# Fitting an antibody Fv to chicken prolyl 3-hydroxylase 1

The surface this antibody covered on chicken prolyl 3-hydroxylase 1 (P3H1) was mostly loops, with a few strand residues among them. It included a stretch of prolines and aromatics, a histidine-bearing loop, and charges of both signs. All structures and outcomes here were computed, not measured.

Target sequence: SHLVCRTAIDEKQEGRSDNSHEVHVDNCILNAEALVCVKEPPAYTFRDYSAILYLNGDFEGGAFYFTELDAKTQTAEVQPQCGRAVGFSSGSENPHGVKAVTKGQRCAIALWFTL

Starting Fv: VH: QVQLQQSGPRLVRPSQTLSLTCAISGDSVSSNSAAWSWIRQSPSRGLEWLGRTYYRSKWYNDYAVSVKSRITVNPDTSRNQFTLQLNSVTPEDTALYYCTTDYPEYWGFDYWGQGTLVTVSS VL: QSALTQPASVSGSPGQSITISCTGTSSDVGGYNYVSWYQQHPDKAPKVLLYYVSNRPSGVSSRFSGSKSGNTASLTISGLQAEDQADYHCSSYTSSSTYVFGGGTKLTVL

The two are predicted to dock like this:
């Protein structure tokens, strides 16, 4: 498991909206320009399933979202809510990221499973 | 908390082999979550990643193209260390050498040794 | 493999924001999100500020932020302080399974 907290950046002064985590895949190395995800070391190829558990919901932004392999075309979004869990397979079918936290602090636990 | 402690000679003659050792505490050189890198820094070339070793069911190495023909990075599991060997050195290899961790969880090079300034001269 | 291009120097006054660029190619910065930024004070080892474009390790001030567009990554320091005066280096993973660094940027605080 892994505790991840991200506070809002001082971007309000400059209108910033940097993602809290850029799009990635949990068990392979994504090259979004070439539309491939290489499942080889040093990637954590042994991860089969992933989960995110939200620890709070008193923040703005910070949505968890899925994309196509291009890391741009959003296919789904999960709004944060205290106690909400998001489970998904760790492979190239589920590129994902976390949008900017614009107010407050987002905290979640990341979990990985090997079958 | 990972700590990296470097050792090795600070003066090497041209054409000889530069050899440095990095001792690891707080993790294992055979950890399936880490990789172990060497990086050097000189005024003329800045920071240069040289190569790494890591264990994922077997041992792997990756080396920078500029040094690939001369470099070896080896683990030593019994001493929990990893080494840099750079053959056929020239004065261009004079630099401050660092060992570092490289965690594929996207941490970059987050733990660094204290640095060893190696001078290559006659 | 290609070196990443950073400005040689940047400067700013206390309290201002500055941005340092790091430009590569589609084979490194453009293709991968394995982009990191390091702060280095004189006579010290580099210290990671950001990894995976925008992630801050525990203990790194939220004044440091990162982004990427195309082949260019950016480090922004807001609320500039005297202690921010240092060298800043970017790095990226490459399609050859290696890493490359930028040339470094010297930041001067008024």

Numbering is sequential along each chain. Initially, the heavy chain lay against target Pro41, Pro42, Tyr44 and Arg47, while the light chain reached from target Arg6 and Arg16 across His21 to Ile29 and Glu33.

## Mutant 1

Summary for heavy-chain Glu105 to Lys with light-chain Tyr32 to Gln: a predicted setback. Glu105 had formed a salt bridge with target Arg47 and held target Tyr44, while Tyr32 had covered target Ile29, Leu30 and Asn31. The pose shifted, leaving Lys105 grazing target Ile29 and Gln32 hydrogen-bonded to target Glu40. The charge reversal, the lost ring or both could have been responsible.

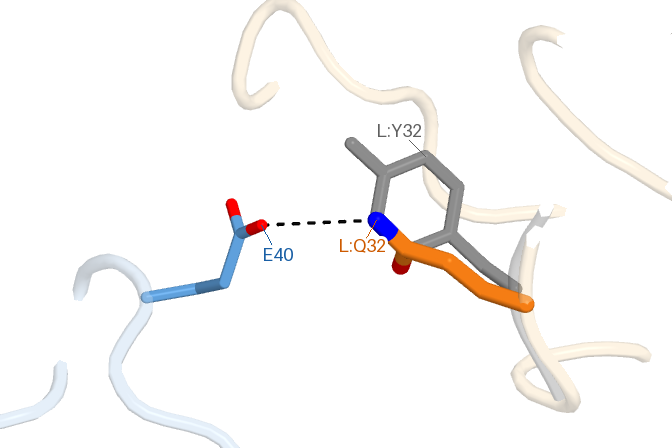
Light-chain Tyr32 (gray) to Gln (orange) near target Glu40 (blue), with the old binder overlaid on the new pose. The close-ups each come from a single predicted structure, whose polar contacts are dashed; the text counts only contacts that most of the models share.

## Mutant 2

The variant with light-chain Ser26 to Arg and Tyr52 to Glu showed improved predicted binding and became the current lead. Arg26 rested against target Glu33 as serine had, but brought a complementary charge. Glu52 only brushed target His21, Glu22 and His24, whereas tyrosine had packed against both histidines. Charge matching may have helped, but neither change was tested alone.

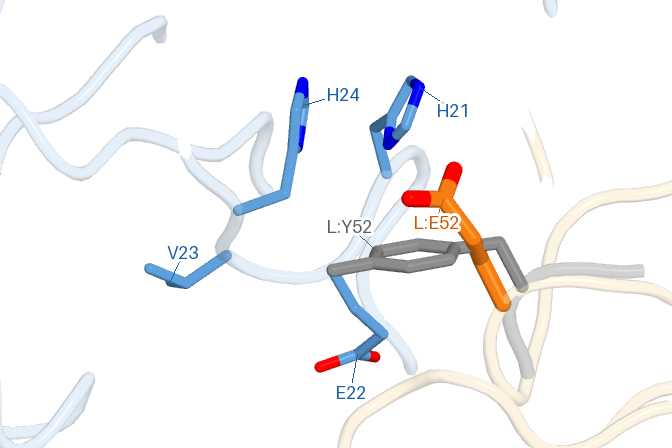
Light-chain Tyr52 to Glu beside target His21, Glu22, Val23 and His24.

## Mutant 3

The thing to know about light-chain Glu52 to Tyr with Arg56 to Tyr is that it left the predicted interaction about the same. Tyr52 regained its histidine packing. Arg56 had sat near the like charges of target Arg6 and Arg16, whereas Tyr56 leaned on Arg6 and hydrogen-bonded to the target Thr7 backbone. Hydrogen bonds lost elsewhere may have offset this, and neither change was kept.

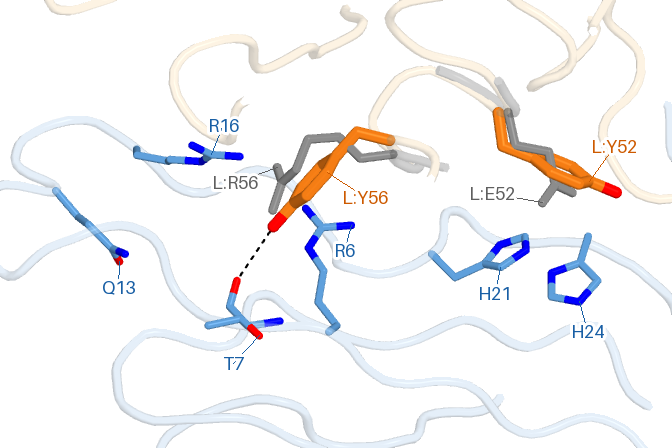
Light-chain Arg56 to Tyr and Glu52 to Tyr, with target Arg6, Thr7, Arg16, His21 and His24.

## Mutant 4

Summary for heavy-chain Ser33 to Arg with light-chain Arg56 to Glu: a slight predicted setback. Ser33 had held target Tyr44 through packing and a backbone hydrogen bond. In an altered pose, Arg33 lay against target Phe46 instead, and Glu56 found no steady partner. Losing the hold on Tyr44 perhaps outweighed any relief of charge repulsion.

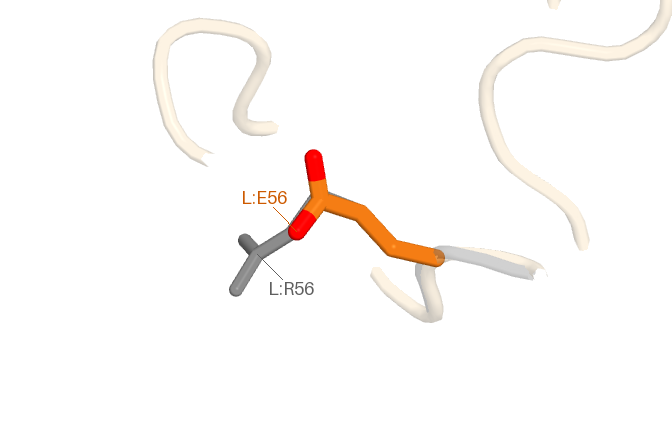
Light-chain Arg56 to Glu, with the old binder overlaid on the new pose.

## Mutant 5

The heavy-chain Asp102 to Glu variant showed essentially unchanged predicted binding and was set aside. This CDR-H3 position made no lasting target contact with either acid, so the extra methylene probably had little to act on.

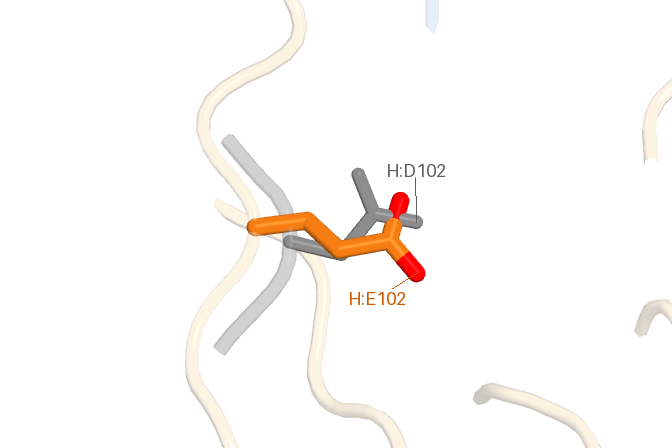
A close view of heavy-chain Asp102 to Glu.

## Mutant 6

Light-chain Asn55 to Tyr with Ser97 to Lys slightly strengthened the predicted interaction, and both were carried forward. Asn55 had only skimmed target Arg6, Ser20 and His21, while the tyrosine ring settled against His21. In CDR-L3, Lys97 reached the oppositely charged target Glu40, where serine had made no steady contact. Either could explain the small gain.

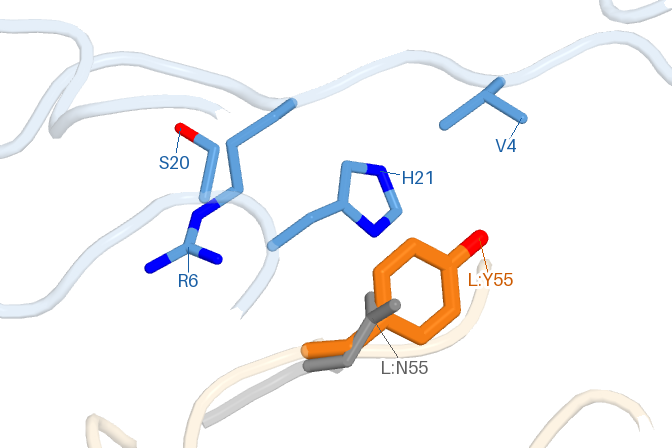
Light-chain Asn55 to Tyr among target Val4, Arg6, Ser20 and His21.

## Mutant 7

Summary for heavy-chain Pro104 to Val: a predicted setback. Both residues packed against target Pro42 and Tyr44, so their own contacts did not explain it. Other contacts rearranged, with heavy-chain Trp107 leaving target Ala43. Proline's ring restricts the backbone and may have kept CDR-H3 in a shape that fitted.

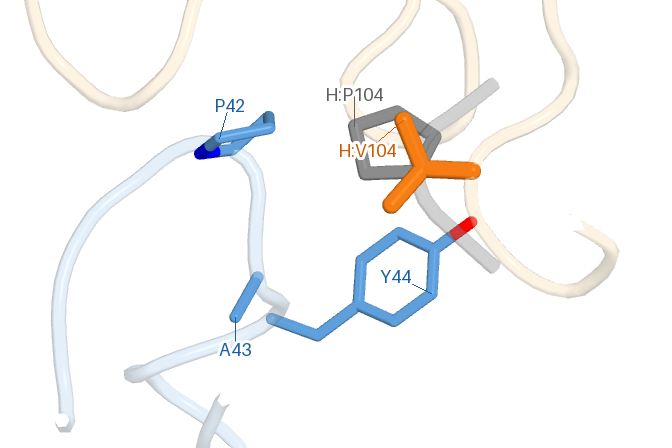
Heavy-chain Pro104 to Val beside target Pro42, Ala43 and Tyr44.

## Mutant 8

The variant with light-chain Val29 to Ile and Arg56 to Glu showed improved predicted binding and took over as the current lead. Position 29 stayed off the target. Glu56 replaced the like-charge encounter with target Arg6 and Arg16 with a salt bridge to Arg16, and light-chain Glu52 now hydrogen-bonded to target His21. The charge swap was the likelier cause, although it was not isolated. In mutant 4 it had come with another change and another pose, and formed no bridge.

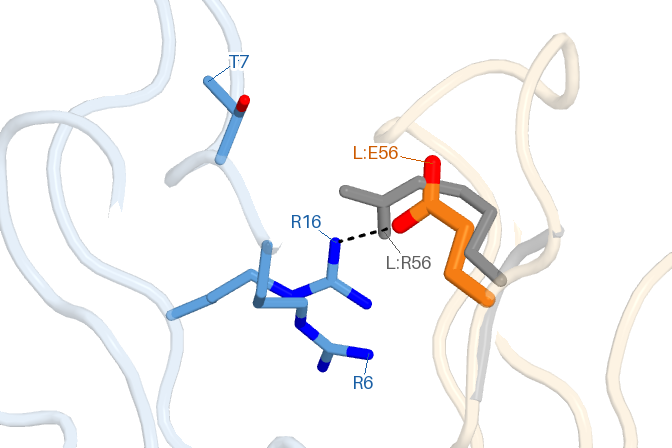
Light-chain Arg56 to Glu near target Arg6, Thr7 and Arg16.

## Mutant 9

Heavy-chain Thr100 to Ala and Tyr103 to Trp, together with light-chain Arg26 to Ser, left the modelled interaction much as it was, and none was kept. Position 100 had no steady target contact, and either ring at 103 merely grazed target Tyr44. Ser26 gave up the salt bridge Arg26 had by then formed with target Glu33, suggesting that bridge was dispensable.

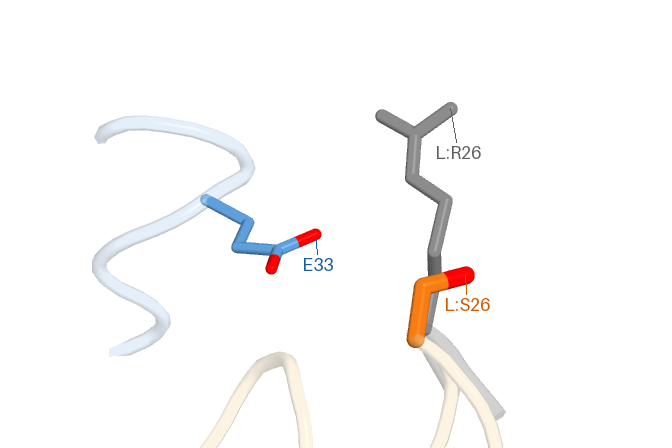
Light-chain Arg26 to Ser beside target Glu33.

## Mutant 10

Summary for heavy-chain Ser33 to Tyr with light-chain Arg26 to Ser: a neutral change in the prediction. Tyr33 preserved the contacts with target Tyr44 and extended to target Phe46, while Ser26 again lost the bridge to target Glu33. A gain and a loss may have cancelled, or both may have been small. The current lead stayed.

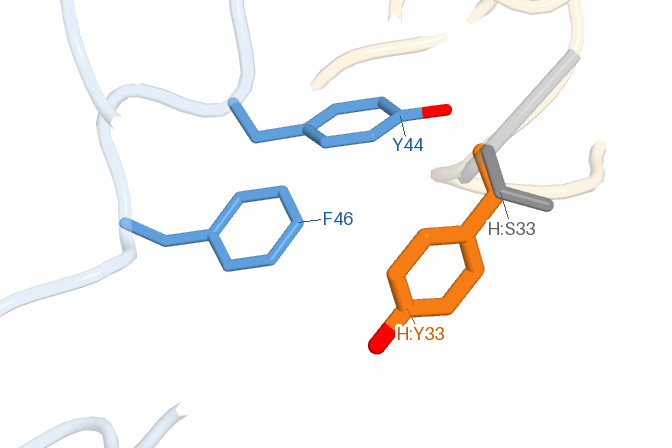
Heavy-chain Ser33 to Tyr with target Tyr44 and Phe46.

## Mutant 11

The variant carrying only heavy-chain Tyr103 to Trp showed about the same predicted binding and was dropped. Like tyrosine, the larger indole made only glancing contact with target Tyr44, so the added aromatic surface apparently went unused.

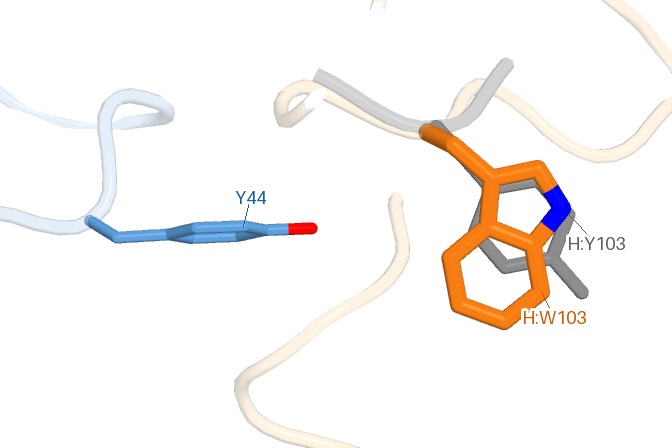
Heavy-chain Tyr103 to Trp near target Tyr44.

## Mutant 12

The thing to know about light-chain Gly30 to Lys is that it hardly altered the predicted interaction. Lys30 lay against target Glu33, which glycine had scarcely reached, but light-chain Arg26 lost its salt bridge to that same acid. The lysine seemed to trade one contact for another and was not retained.

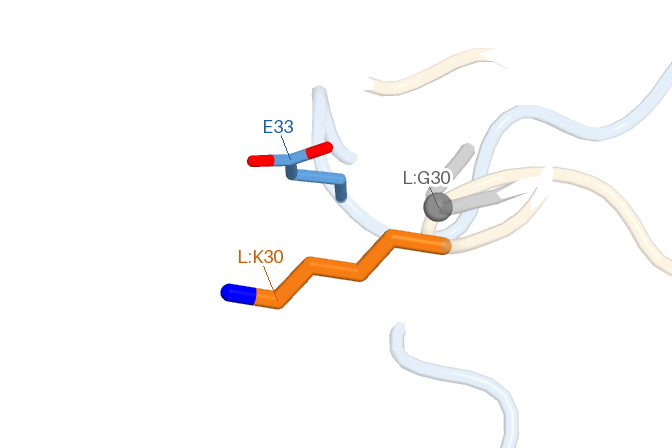
Light-chain Gly30 to Lys beside target Glu33.

## Mutant 13

Summary for heavy-chain Ser33 to Tyr, Asp102 to Glu and Tyr111 to Ile: a predicted improvement, and all three entered the current lead. Tyr33 again added aromatic packing against target Phe46 while holding target Tyr44. Positions 102 and 111 had no steady target contact before or after, and light-chain Lys97 gained a hydrogen bond to the target Pro41 backbone. Tyr33 was a plausible contributor, but it had also appeared in neutral mutant 10, so the credit belonged to the combination.

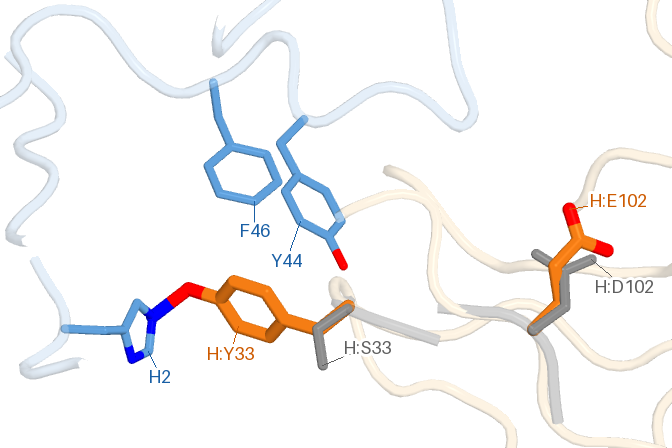
Heavy-chain Ser33 to Tyr and Asp102 to Glu, with target His2, Tyr44 and Phe46.

## Mutant 14

The heavy-chain Glu105 to Tyr variant showed reduced predicted binding. The ring touched target His21, Tyr44, Arg47 and Trp112, but the salt bridge to Arg47 and the backbone hydrogen bond to Tyr44 disappeared. Heavy-chain Tyr54 and Arg56 also came off target Pro41. Consistent with mutant 1, this position appeared to need its acid more than extra bulk.

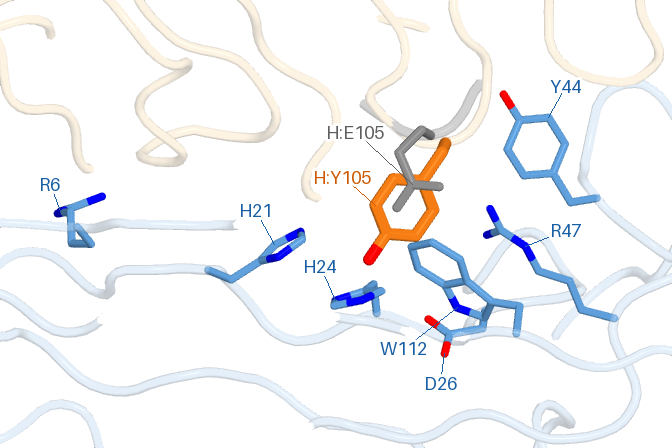
Heavy-chain Glu105 to Tyr among target His21, Tyr44, Arg47 and Trp112.

## Mutant 15

The thing to know about light-chain Ser54 to Tyr is that it greatly weakened the predicted interaction. Serine had fitted against target Asp18 and hydrogen-bonded to the target Asn19 backbone. Tyrosine made new contacts along target Asn19 to Glu22, but its light-chain neighbors suffered: Glu52 and Val53 lost their packing against target His21 and Glu22, and Glu56 lost its bridge to target Arg16. The bulky ring probably disturbed the seating of CDR-L2.

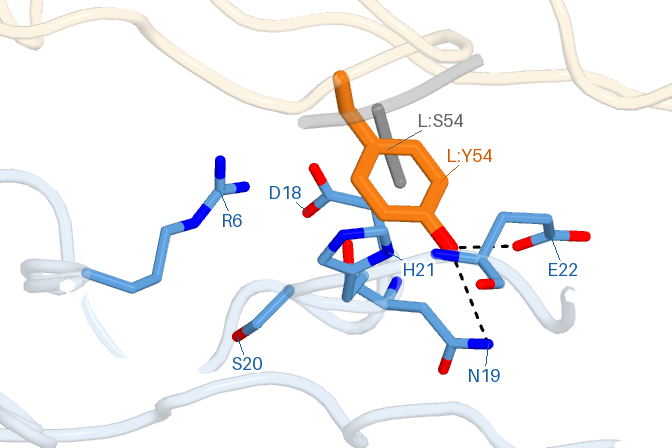
Light-chain Ser54 to Tyr with target Arg6 and Asp18 through Glu22.

## The resulting design

Mutant 13 was the best overall, with a confidently modelled interface and far better predicted binding than the start. It carried heavy-chain Tyr33, Glu102 and Ile111, plus light-chain Arg26, Ile29, Glu52, Tyr55, Glu56 and Lys97.

Final Fv: VH: QVQLQQSGPRLVRPSQTLSLTCAISGDSVSSNYAAWSWIRQSPSRGLEWLGRTYYRSKWYNDYAVSVKSRITVNPDTSRNQFTLQLNSVTPEDTALYYCTTEYPEYWGFDIWGQGTLVTVSS VL: QSALTQPASVSGSPGQSITISCTGTRSDIGGYNYVSWYQQHPDKAPKVLLYEVSYEPSGVSSRFSGSKSGNTASLTISGLQAEDQADYHCSSYTSSKTYVFGGGTKLTVL

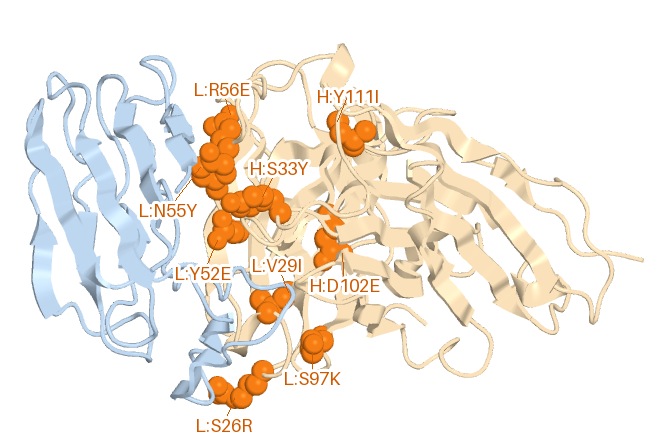
The final complex, with the target in pale blue, the binder in pale orange and the changed side chains as orange spheres.

## What the predictions favored

On the heavy chain, the predictions favored rings against target Pro41 through Phe46, supplied by Tyr33, Tyr54, Tyr60, Pro104 and Trp107. They also favored an acid at position 105, facing target Arg47.

On the light chain, the preferred designs matched charges, with Glu56 opposite target Arg16 and Lys97 opposite target Glu40, although these arrived alongside other changes. Arg26 opposite target Glu33 seemed more optional. Tyr32 and Tyr93 covered target Ile29, Glu52 and Tyr55 met target His21, and a small serine suited position 54.

The predictions argued against replacing heavy-chain Pro104 or Glu105, and most strongly against a bulky ring at light-chain 54. New contacts were a poor bargain when they displaced those their neighbors already made.